User: What surface does this nanobody cover on its target, a DUF2218 domain-containing protein from Gammaproteobacteria?

Target: MSDGEEDGMVVVRDMGLSHREFFRSLQTLAREWQCQIRNDGVLIDYDGGEIDIVLGKEGRRRIAAMSLPRTEVRFCFSRLTLLQSKKFFYRFDLAYRRGGG

Starting binder: QVQLQESGGGLVQPGGSLRLSCAASGFTFSKYGMYWVRQAPEKGLEWVSTINGDASTTYYKDSVKGRFTVSRDNAKNTLYLQMNSLKPEDAAQYYCAKGDNNGDGMNANPNDFGYRGQGTQVTVSS

Predicted starting complex, target first:
Amino acid sequence: MSDGEEDGMVVVRDMGLSHREFFRSLQTLAREWQCQIRNDGVLIDYDGGEIDIVLGKEGRRRIAAMSLPRTEVRFCFSRLTLLQSKKFFYRFDLAYRRGGG
Amino acid sequence: QVQLQESGGGLVQPGGSLRLSCAASGFTFSKYGMYWVRQAPEKGLEWVSTINGDASTTYYKDSVKGRFTVSRDNAKNTLYLQMNSLKPEDAAQYYCAKGDNNGDGMNANPNDFGYRGQGTQVTVSS
């Protein structure tokens, strides 16, 4: 197999949430998707391919008088088209939409 | 009047690092996604990385993940590509490109970019 034919895509998001908040919101999506939950993320069987979500180290960001959590979240897409990844993010973002963060 | 100017290429050994820069002018930089693409000799253009307008989301070809980091400084109208752990297969002419929108993934056909710089050469040799 040539290297160019198997290249997937990795998306990295700087998300304003803790690991606990990530997994809490994931429960809504886990009712719709085949999820294998790990301590550091989740593997999702999606639309005939796979999405491997890996949580980076939880950090903090100061905004005014508040210390807010931040997590780098990596989405690794395998055997999915760009359109399928956009469809995934549309649904993902609805579940993770929070005011302020 | 859109202008893009890449710099920072050079000759490095395998495992080495380089940081590419792309100076942009002639458009509102922060409104557009920016792309890195590359071309090896006798090969077509290959998408490498994308960063959206406010830098909140970055996208990488799987073969460069963990080794390359795209970033931007919207105050300086500059796009960057930090390349670590370079391999011979990374040797190419590297171009930055302006997207038509905020940037939301890889481009299926890199030749559809209307604006590209002249490129900067990255050579990886023992």
């Amino acid at each position: 197999m040539s290297d160019g034919e198997e290249d997937g895509m990795v998306v990295v998001r700087d998300m304003g949430l803790s690991h606990r908040e990530f997994f809490r919101s994931l429960q809504t999506l886990a009712r719709e998707w085949q999820c294998q939950i790990r301590n550091d993320g989740v593997l999702i069987d999606y639309d005939g391919g796979e999405i491997d979500i890996v949580l980076g180290k939880e950090g903090r960001r100061r905004i005014a008088a508040m210390s807010l959590p931040r997590t780098e979240v990596r989405f690794c897409f395998s055997r999915l088209t760009l359109l399928q990844s956009k469809k995934f993010f549309y649904r993902f973002d609805l579940a993770y939409r929070r005011g302020g963060g | 009047q859109v202008q893009l100017q890449e710099s920072g290429g050079g000759l490095v050994q395998p495992g080495g690092s380089l940081r590419l820069s792309c100076a942009a002018s002639g458009f509102t930089f922060s409104k557009y996604g920016m792309y890195w693409v590359r071309q090896a000799p006798e090969k077509g253009l290959e998408w490498v990385s994308t960063i959206n307008g406010d830098a909140s989301t970055t996208y990488y070809k799987d073969s460069v993940k963990g080794r390359f980091t795209v970033s931007r400084d919207n105050a300086k109208n500059t796009l960057y590509l930090q390349m670590n752990s370079l391999k011979p297969e990374d040797a190419a002419q590297y171009y930055c490109a302006k997207g038509d929108n905020n940037g939301d993934g890889m481009n299926a056909n890199p030749n559809d970019f209307g604006y590209r710089g002249q490129g900067t050469q990255v050579t990886v040799s023992s």

Model: Mainly a strand and adjoining loop, from target D7 to R13. Binder CDR2 and nearby framework residues form backbone hydrogen bonds along it, while CDR3 reaches a helix at target K86. Numbering is sequential along each chain rather than by an antibody scheme. The structures and binding effects, however believable, are computed rather than measured.

User: The first trial swaps binder S to Y at position 56, T to I at 58 and D to Q at 104. Does it bind more tightly than the start, our baseline?

Model: No, predicted binding is far weaker. In the baseline, S56 grazes the target strand, T58 shares a backbone hydrogen bond with target V12, and CDR3's D104 forms a salt bridge with target K86. The variant has no reliable pose to compare.

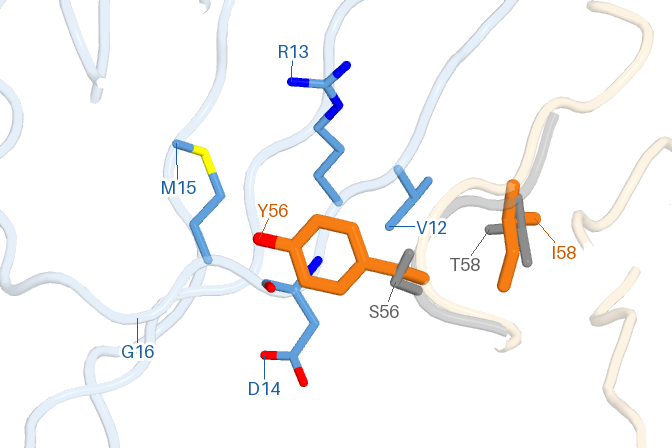
Swaps to Y56 and I58 overlaid near target V12 to G16, with old side chains gray, new ones orange and target residues blue. The close-ups each come from a single predicted structure, whose polar contacts are dashed; a bond that most other predictions lack is treated as absent in the text.

User: Would S to Y at position 56, D to E at 104 and M to W at 106 outcompete the baseline?

Model: No, it is predicted to lose heavily. M106 in CDR3 only brushes target M9 and L82. Glutamate keeps the charge, so aromatic bulk may be the problem, but the new contacts are unknown.

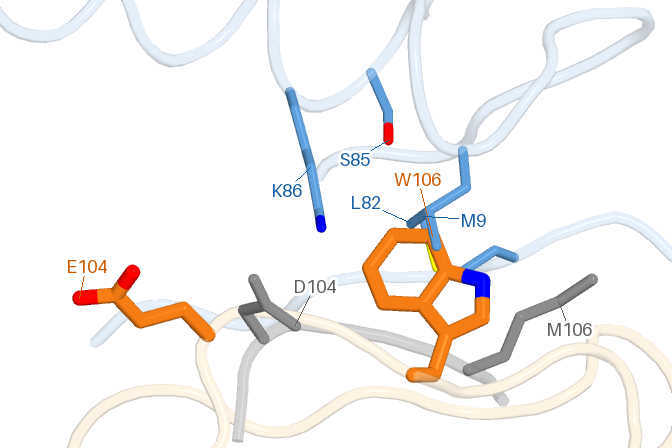
Swaps to W106 and E104 overlaid near target M9, L82, S85 and K86.

User: Is T to V at positions 57 and 58, with Y to L at 59, going to bind worse?

Model: Yes, far worse in the model, with no settled placement. In CDR2, T57 rests against target R13 and Y59 against target V11. Valine keeps threonine's shape, so the lost hydroxyls or aromatic ring may matter.

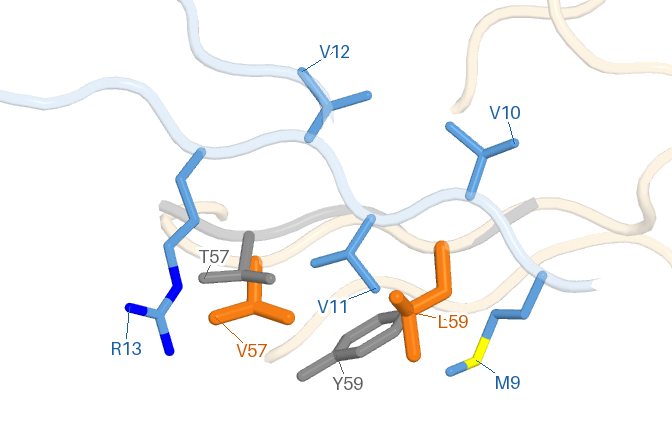
Swaps to L59 and V57 overlaid along target M9 to R13.

User: Do S to P at position 56, Y to D at 59 and D to I at 104 tighten binding?

Model: No, computed binding is much weaker. The pose is uncertain, but proline restricts the backbone, aspartate seems ill suited to nonpolar target V11, and isoleucine cannot form the salt bridge.

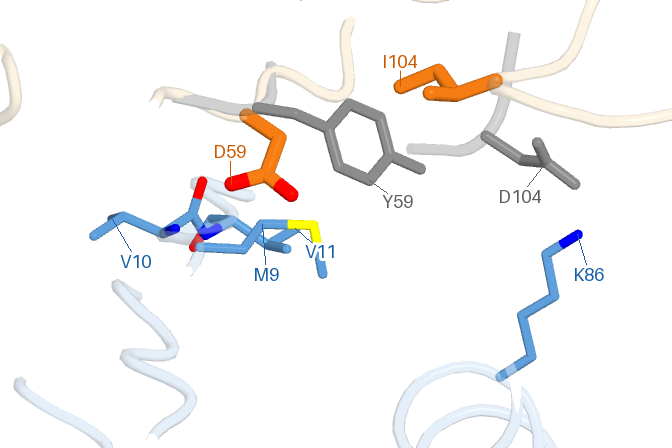
Swaps to I104 and D59 overlaid near target M9, V10, V11 and K86.

User: Would D to P at position 104 and M to G at 106 beat the baseline?

Model: No, a large loss is expected. Both swaps alter backbone flexibility and could reshape CDR3 beside target K86, though no dependable structure shows this.

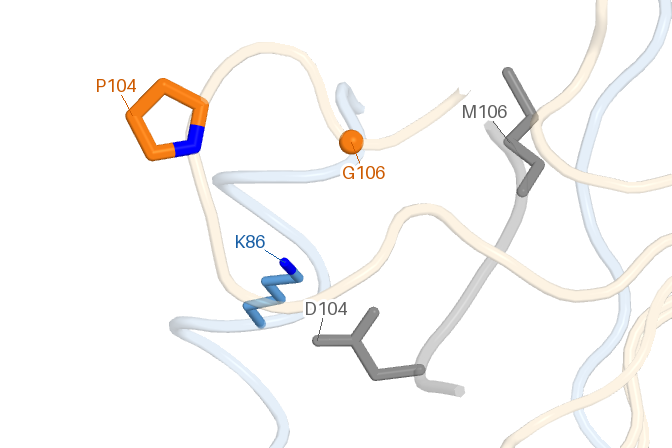
Swaps to G106 and P104 overlaid near target K86.

User: Will S to Y at position 56, T to F at 57 and T to V at 58 weaken binding?

Model: Yes, sharply, by prediction. Two adjacent rings might crowd CDR2 near target R13, but their placement is unresolved.

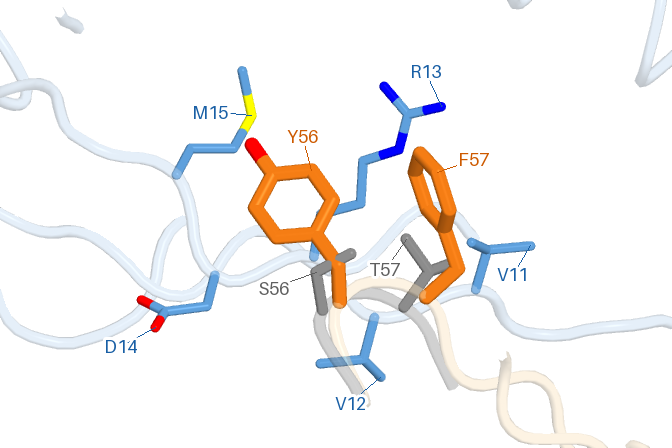
Swaps to F57 and Y56 overlaid along target V11 to M15.

User: Is binding tighter with S to K at position 56, T to F at 58 and D to Y at 104?

Model: No, it is modelled as far weaker, without a clear pose. CDR2 gains bulk beside the strand and target K86 loses its acidic partner; either could contribute.

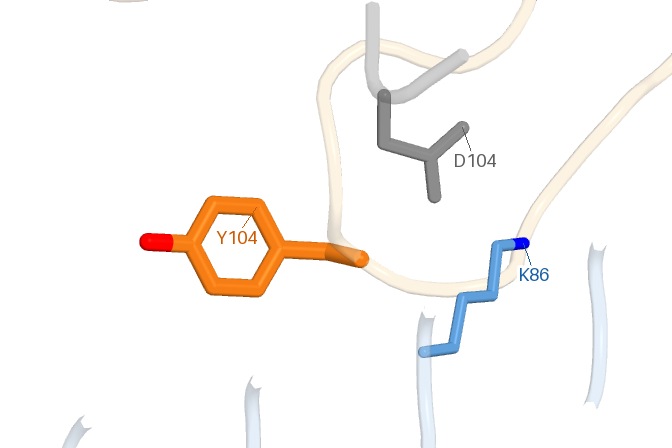
The swap to Y104 overlaid near target K86.

User: Would S to T at position 56, T to Y at 57 and D to E at 104 win the target?

Model: No, it is predicted to fall far behind. Tyrosine beside target R13 is the biggest chemical change, but without trustworthy new contacts the cause stays open.

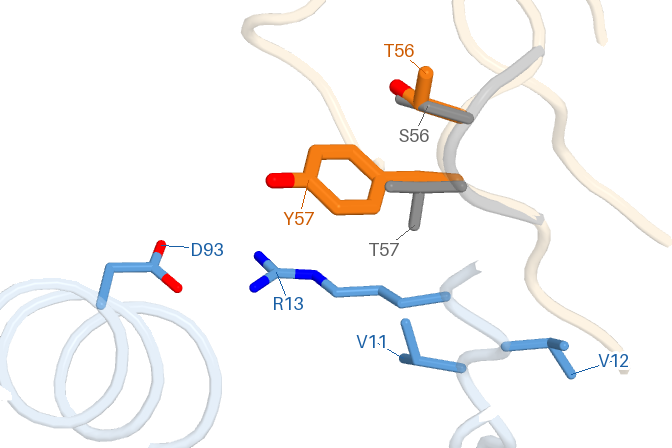
Swaps to Y57 and T56 overlaid near target V11, V12, R13 and D93.

User: Is binding worse with S to I at position 56, Y to D at 59 and G to S at 105?

Model: Yes, much worse as computed, and no firm pose emerges. The ring against target V11 is gone. G105 has no lasting contact, though its flexibility may serve CDR3.

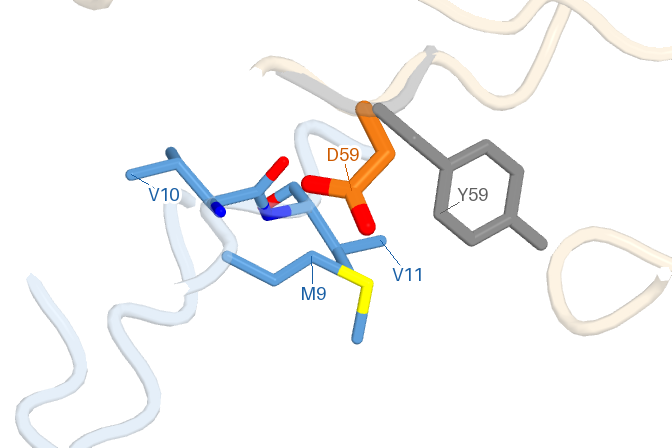
The swap to D59 overlaid near target M9, V10 and V11.

User: Do T to M at position 58, Y to W at 59 and D to G at 104 strengthen binding?

Model: No, predicted binding is weaker, though less drastically than in earlier trials. Tryptophan might partly replace tyrosine against target V11, but the pose is too doubtful to tell.

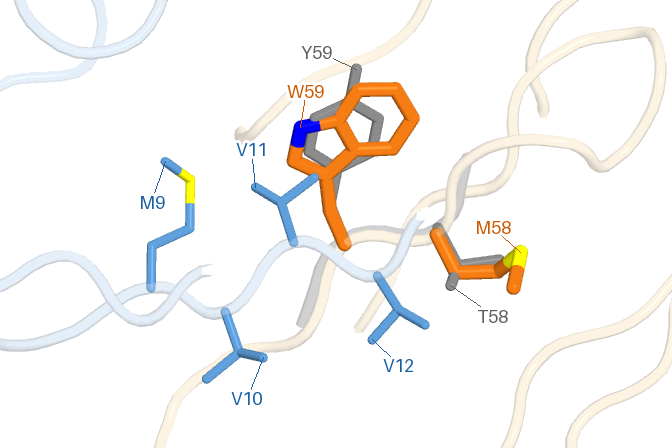
Swaps to W59 and M58 beside target M9 to V12.

User: Would T to R at position 58, D to Q at 104 and A to I at 108 outcompete the baseline?

Model: Yes, by a wide predicted margin, and this becomes the baseline. R58 keeps the backbone bond to target V12, packs against it, and adds salt bridges to target D14 and E72. In CDR3, I108 reaches target L82 where alanine has no stable contact, while Q104 gives up the K86 bridge.

Unchanged residues engage too: S56 forms a backbone bond with target D14, and M106 nestles among target M9, L82, S85, K86 and F89. Charge pairing and nonpolar packing plausibly both help, but no swap is isolated.

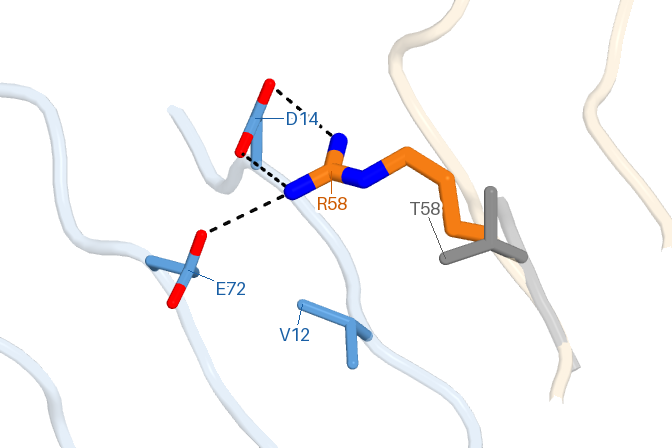
The swap to R58 with target V12, D14 and E72.

User: From there, will S to Y at position 56, M to F at 106 and I to N at 108 bind worse?

Model: Yes, far worse in the model. Y56 keeps the backbone bond and leans on target D14, but F106 retains only target M9 and L82, and polar N108 lets go of L82. Reduced packing on the helix is a likely cause.

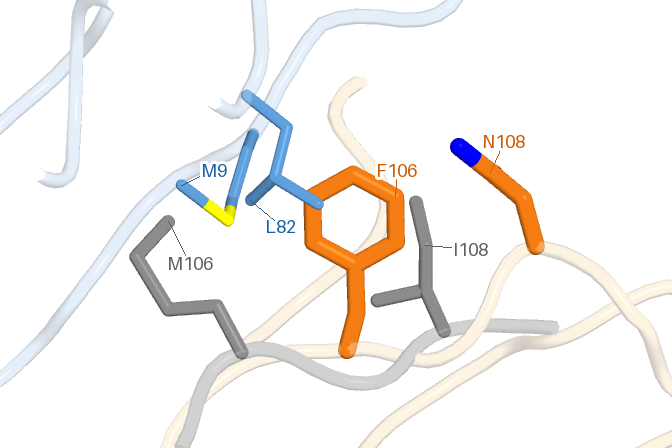
Swaps to F106 and N108 near target M9 and L82, with the old binder laid onto the new pose.

User: Do Y to I at position 59 and I to Y at 108 give tighter binding?

Model: No, it is expected to be much weaker, with no reliable placement. The baseline residues pack against target V11 and L82, respectively, so shape may matter beyond nonpolar character.

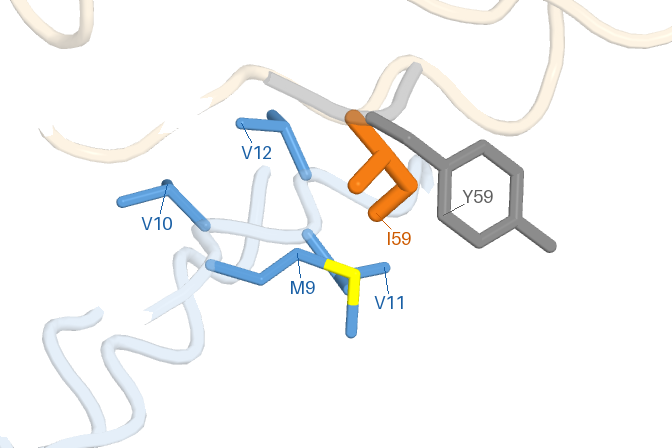
The swap to I59 overlaid along target M9 to V12.

User: Would R to W at position 58 and Y to R at 59 displace the baseline?

Model: No, it is predicted to lose badly. The pose is unresolved, but tryptophan cannot pair charges with target D14 and E72, and arginine one position along a strand probably faces the other way.

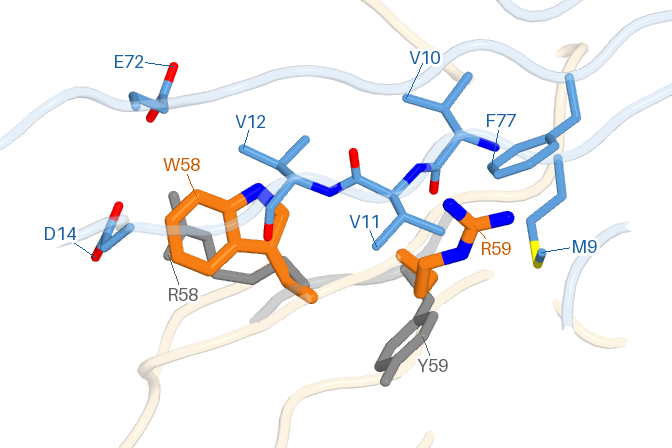
Swaps to R59 and W58 overlaid near target V11, V12, D14 and E72.

User: Are S to K at position 56 and Y to F at 59 going to hurt binding?

Model: Yes, severely, as modelled. Lysine near target D14 and a retained ring near V11 look reasonable, yet no convincing pose results. The contacts don't explain this loss.

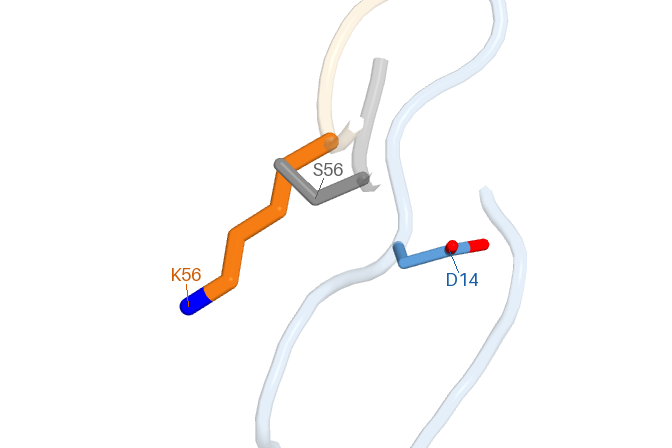
The swap to K56 beside target D14.

User: Does M to G at position 106, with N to S at 109, bind more tightly?

Model: No, computed binding is far weaker and the placement uncertain. N109 in CDR3 has no persistent contact, so losing methionine's packing between target strand and helix seems the likelier cause.

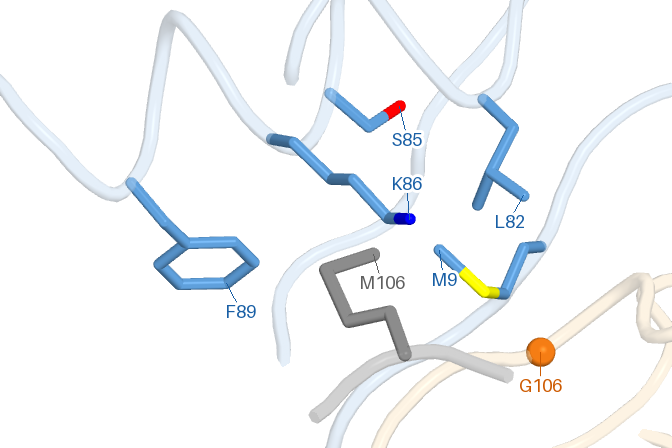
The swap to G106 overlaid near target M9, L82, S85, K86 and F89.

User: Would R to K at position 58 and Y to F at 59 outcompete the baseline?

Model: No, a heavy loss is predicted, with no clear pose. Lysine may not span target D14 and E72 as arginine's broad charged group does, or tyrosine's hydroxyl may matter.

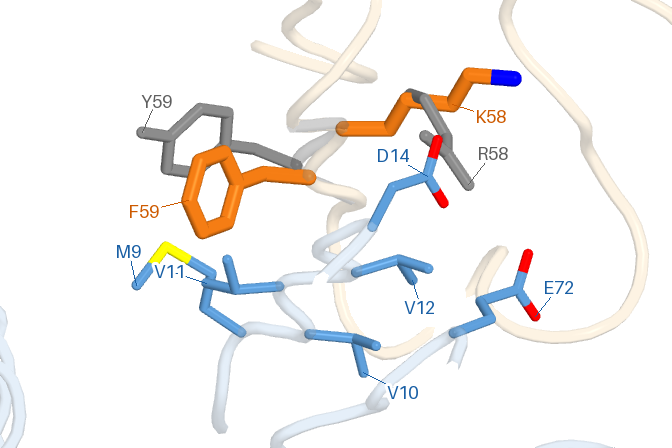
Swaps to K58 and F59 overlaid near target V11, V12, D14 and E72.

User: Is binding worse with S to K at position 56, R to M at 58 and Y to M at 59?

Model: Yes, far worse by prediction. New contacts are unknown, but methionine supplies neither the charge for target D14 and E72 nor the ring against V11.

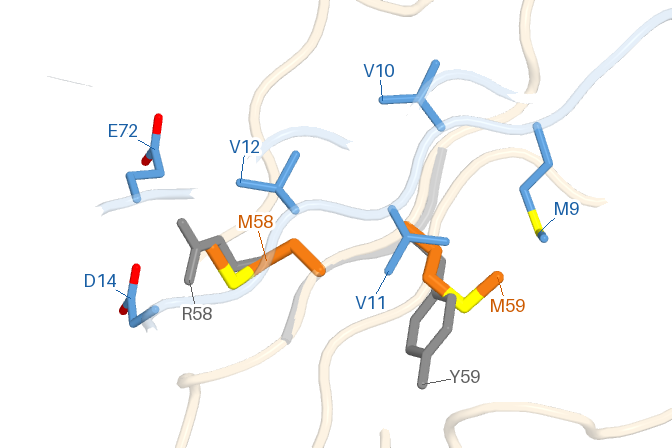
Swaps to M58 and M59 overlaid near target V11, V12, D14 and E72.

User: Do A to H at position 55 and Q to D at 104 tighten binding?

Model: Yes, predicted binding is tighter, making this the baseline. In CDR2, H55 only skims target D14, as alanine does. Neither Q104 nor D104 holds a steady contact here, so the K86 bridge does not return, and the contacts leave the gain unexplained.

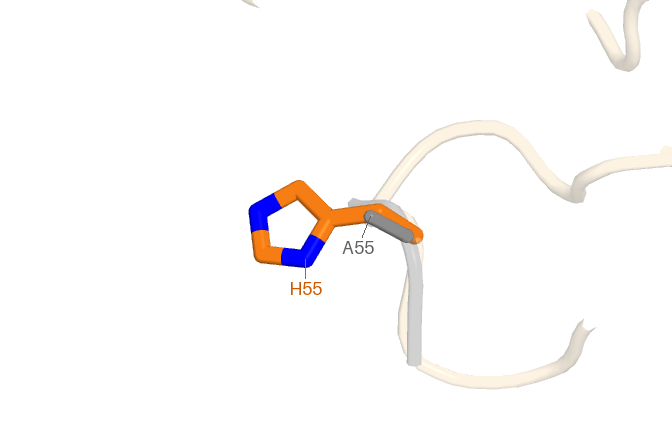
The binder swap from A to H at position 55.

User: Which design is best overall?

Model: The one carrying H55, R58 and I108, with D104 restored. It is predicted to bind far better than the start, with a moderately confident interface.

Final binder: QVQLQESGGGLVQPGGSLRLSCAASGFTFSKYGMYWVRQAPEKGLEWVSTINGDHSTRYYKDSVKGRFTVSRDNAKNTLYLQMNSLKPEDAAQYYCAKGDNNGDGMNINPNDFGYRGQGTQVTVSS

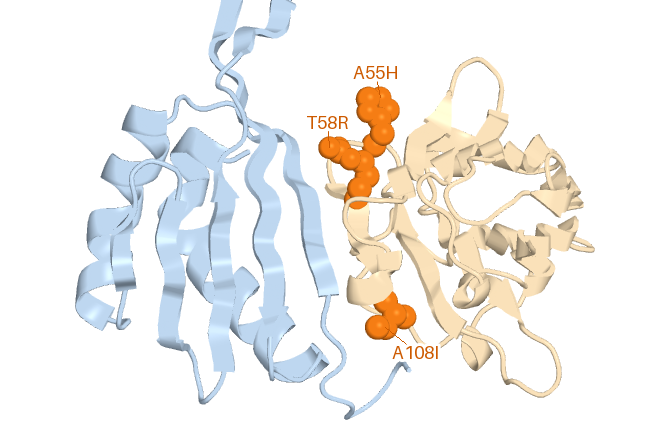
The final complex, with the target pale blue, the binder pale orange and side chains that differ from the start as orange spheres.

User: What does this target want from a binder?

Model: The predictions favor backbone pairing from binder S56, R58, Y60 and D62 to target D14, V12, V10 and G8, respectively. Along the strand, they favor arginine at 58 for target D14 and E72, despite target R70 nearby, tyrosine at 59 against V11, and small polar residues at 56 and 57. Framework W47, K61 and K65 add contacts with target M9, D7 and V10. At the helix, they favor flexible, nonpolar methionine at 106 and branched isoleucine at 108.

They disfavor variants that replace Y59 or R58, even conservatively, enlarge S56, or disturb the packing of M106 and I108. Every trial combines swaps, so each single-position preference remains an inference.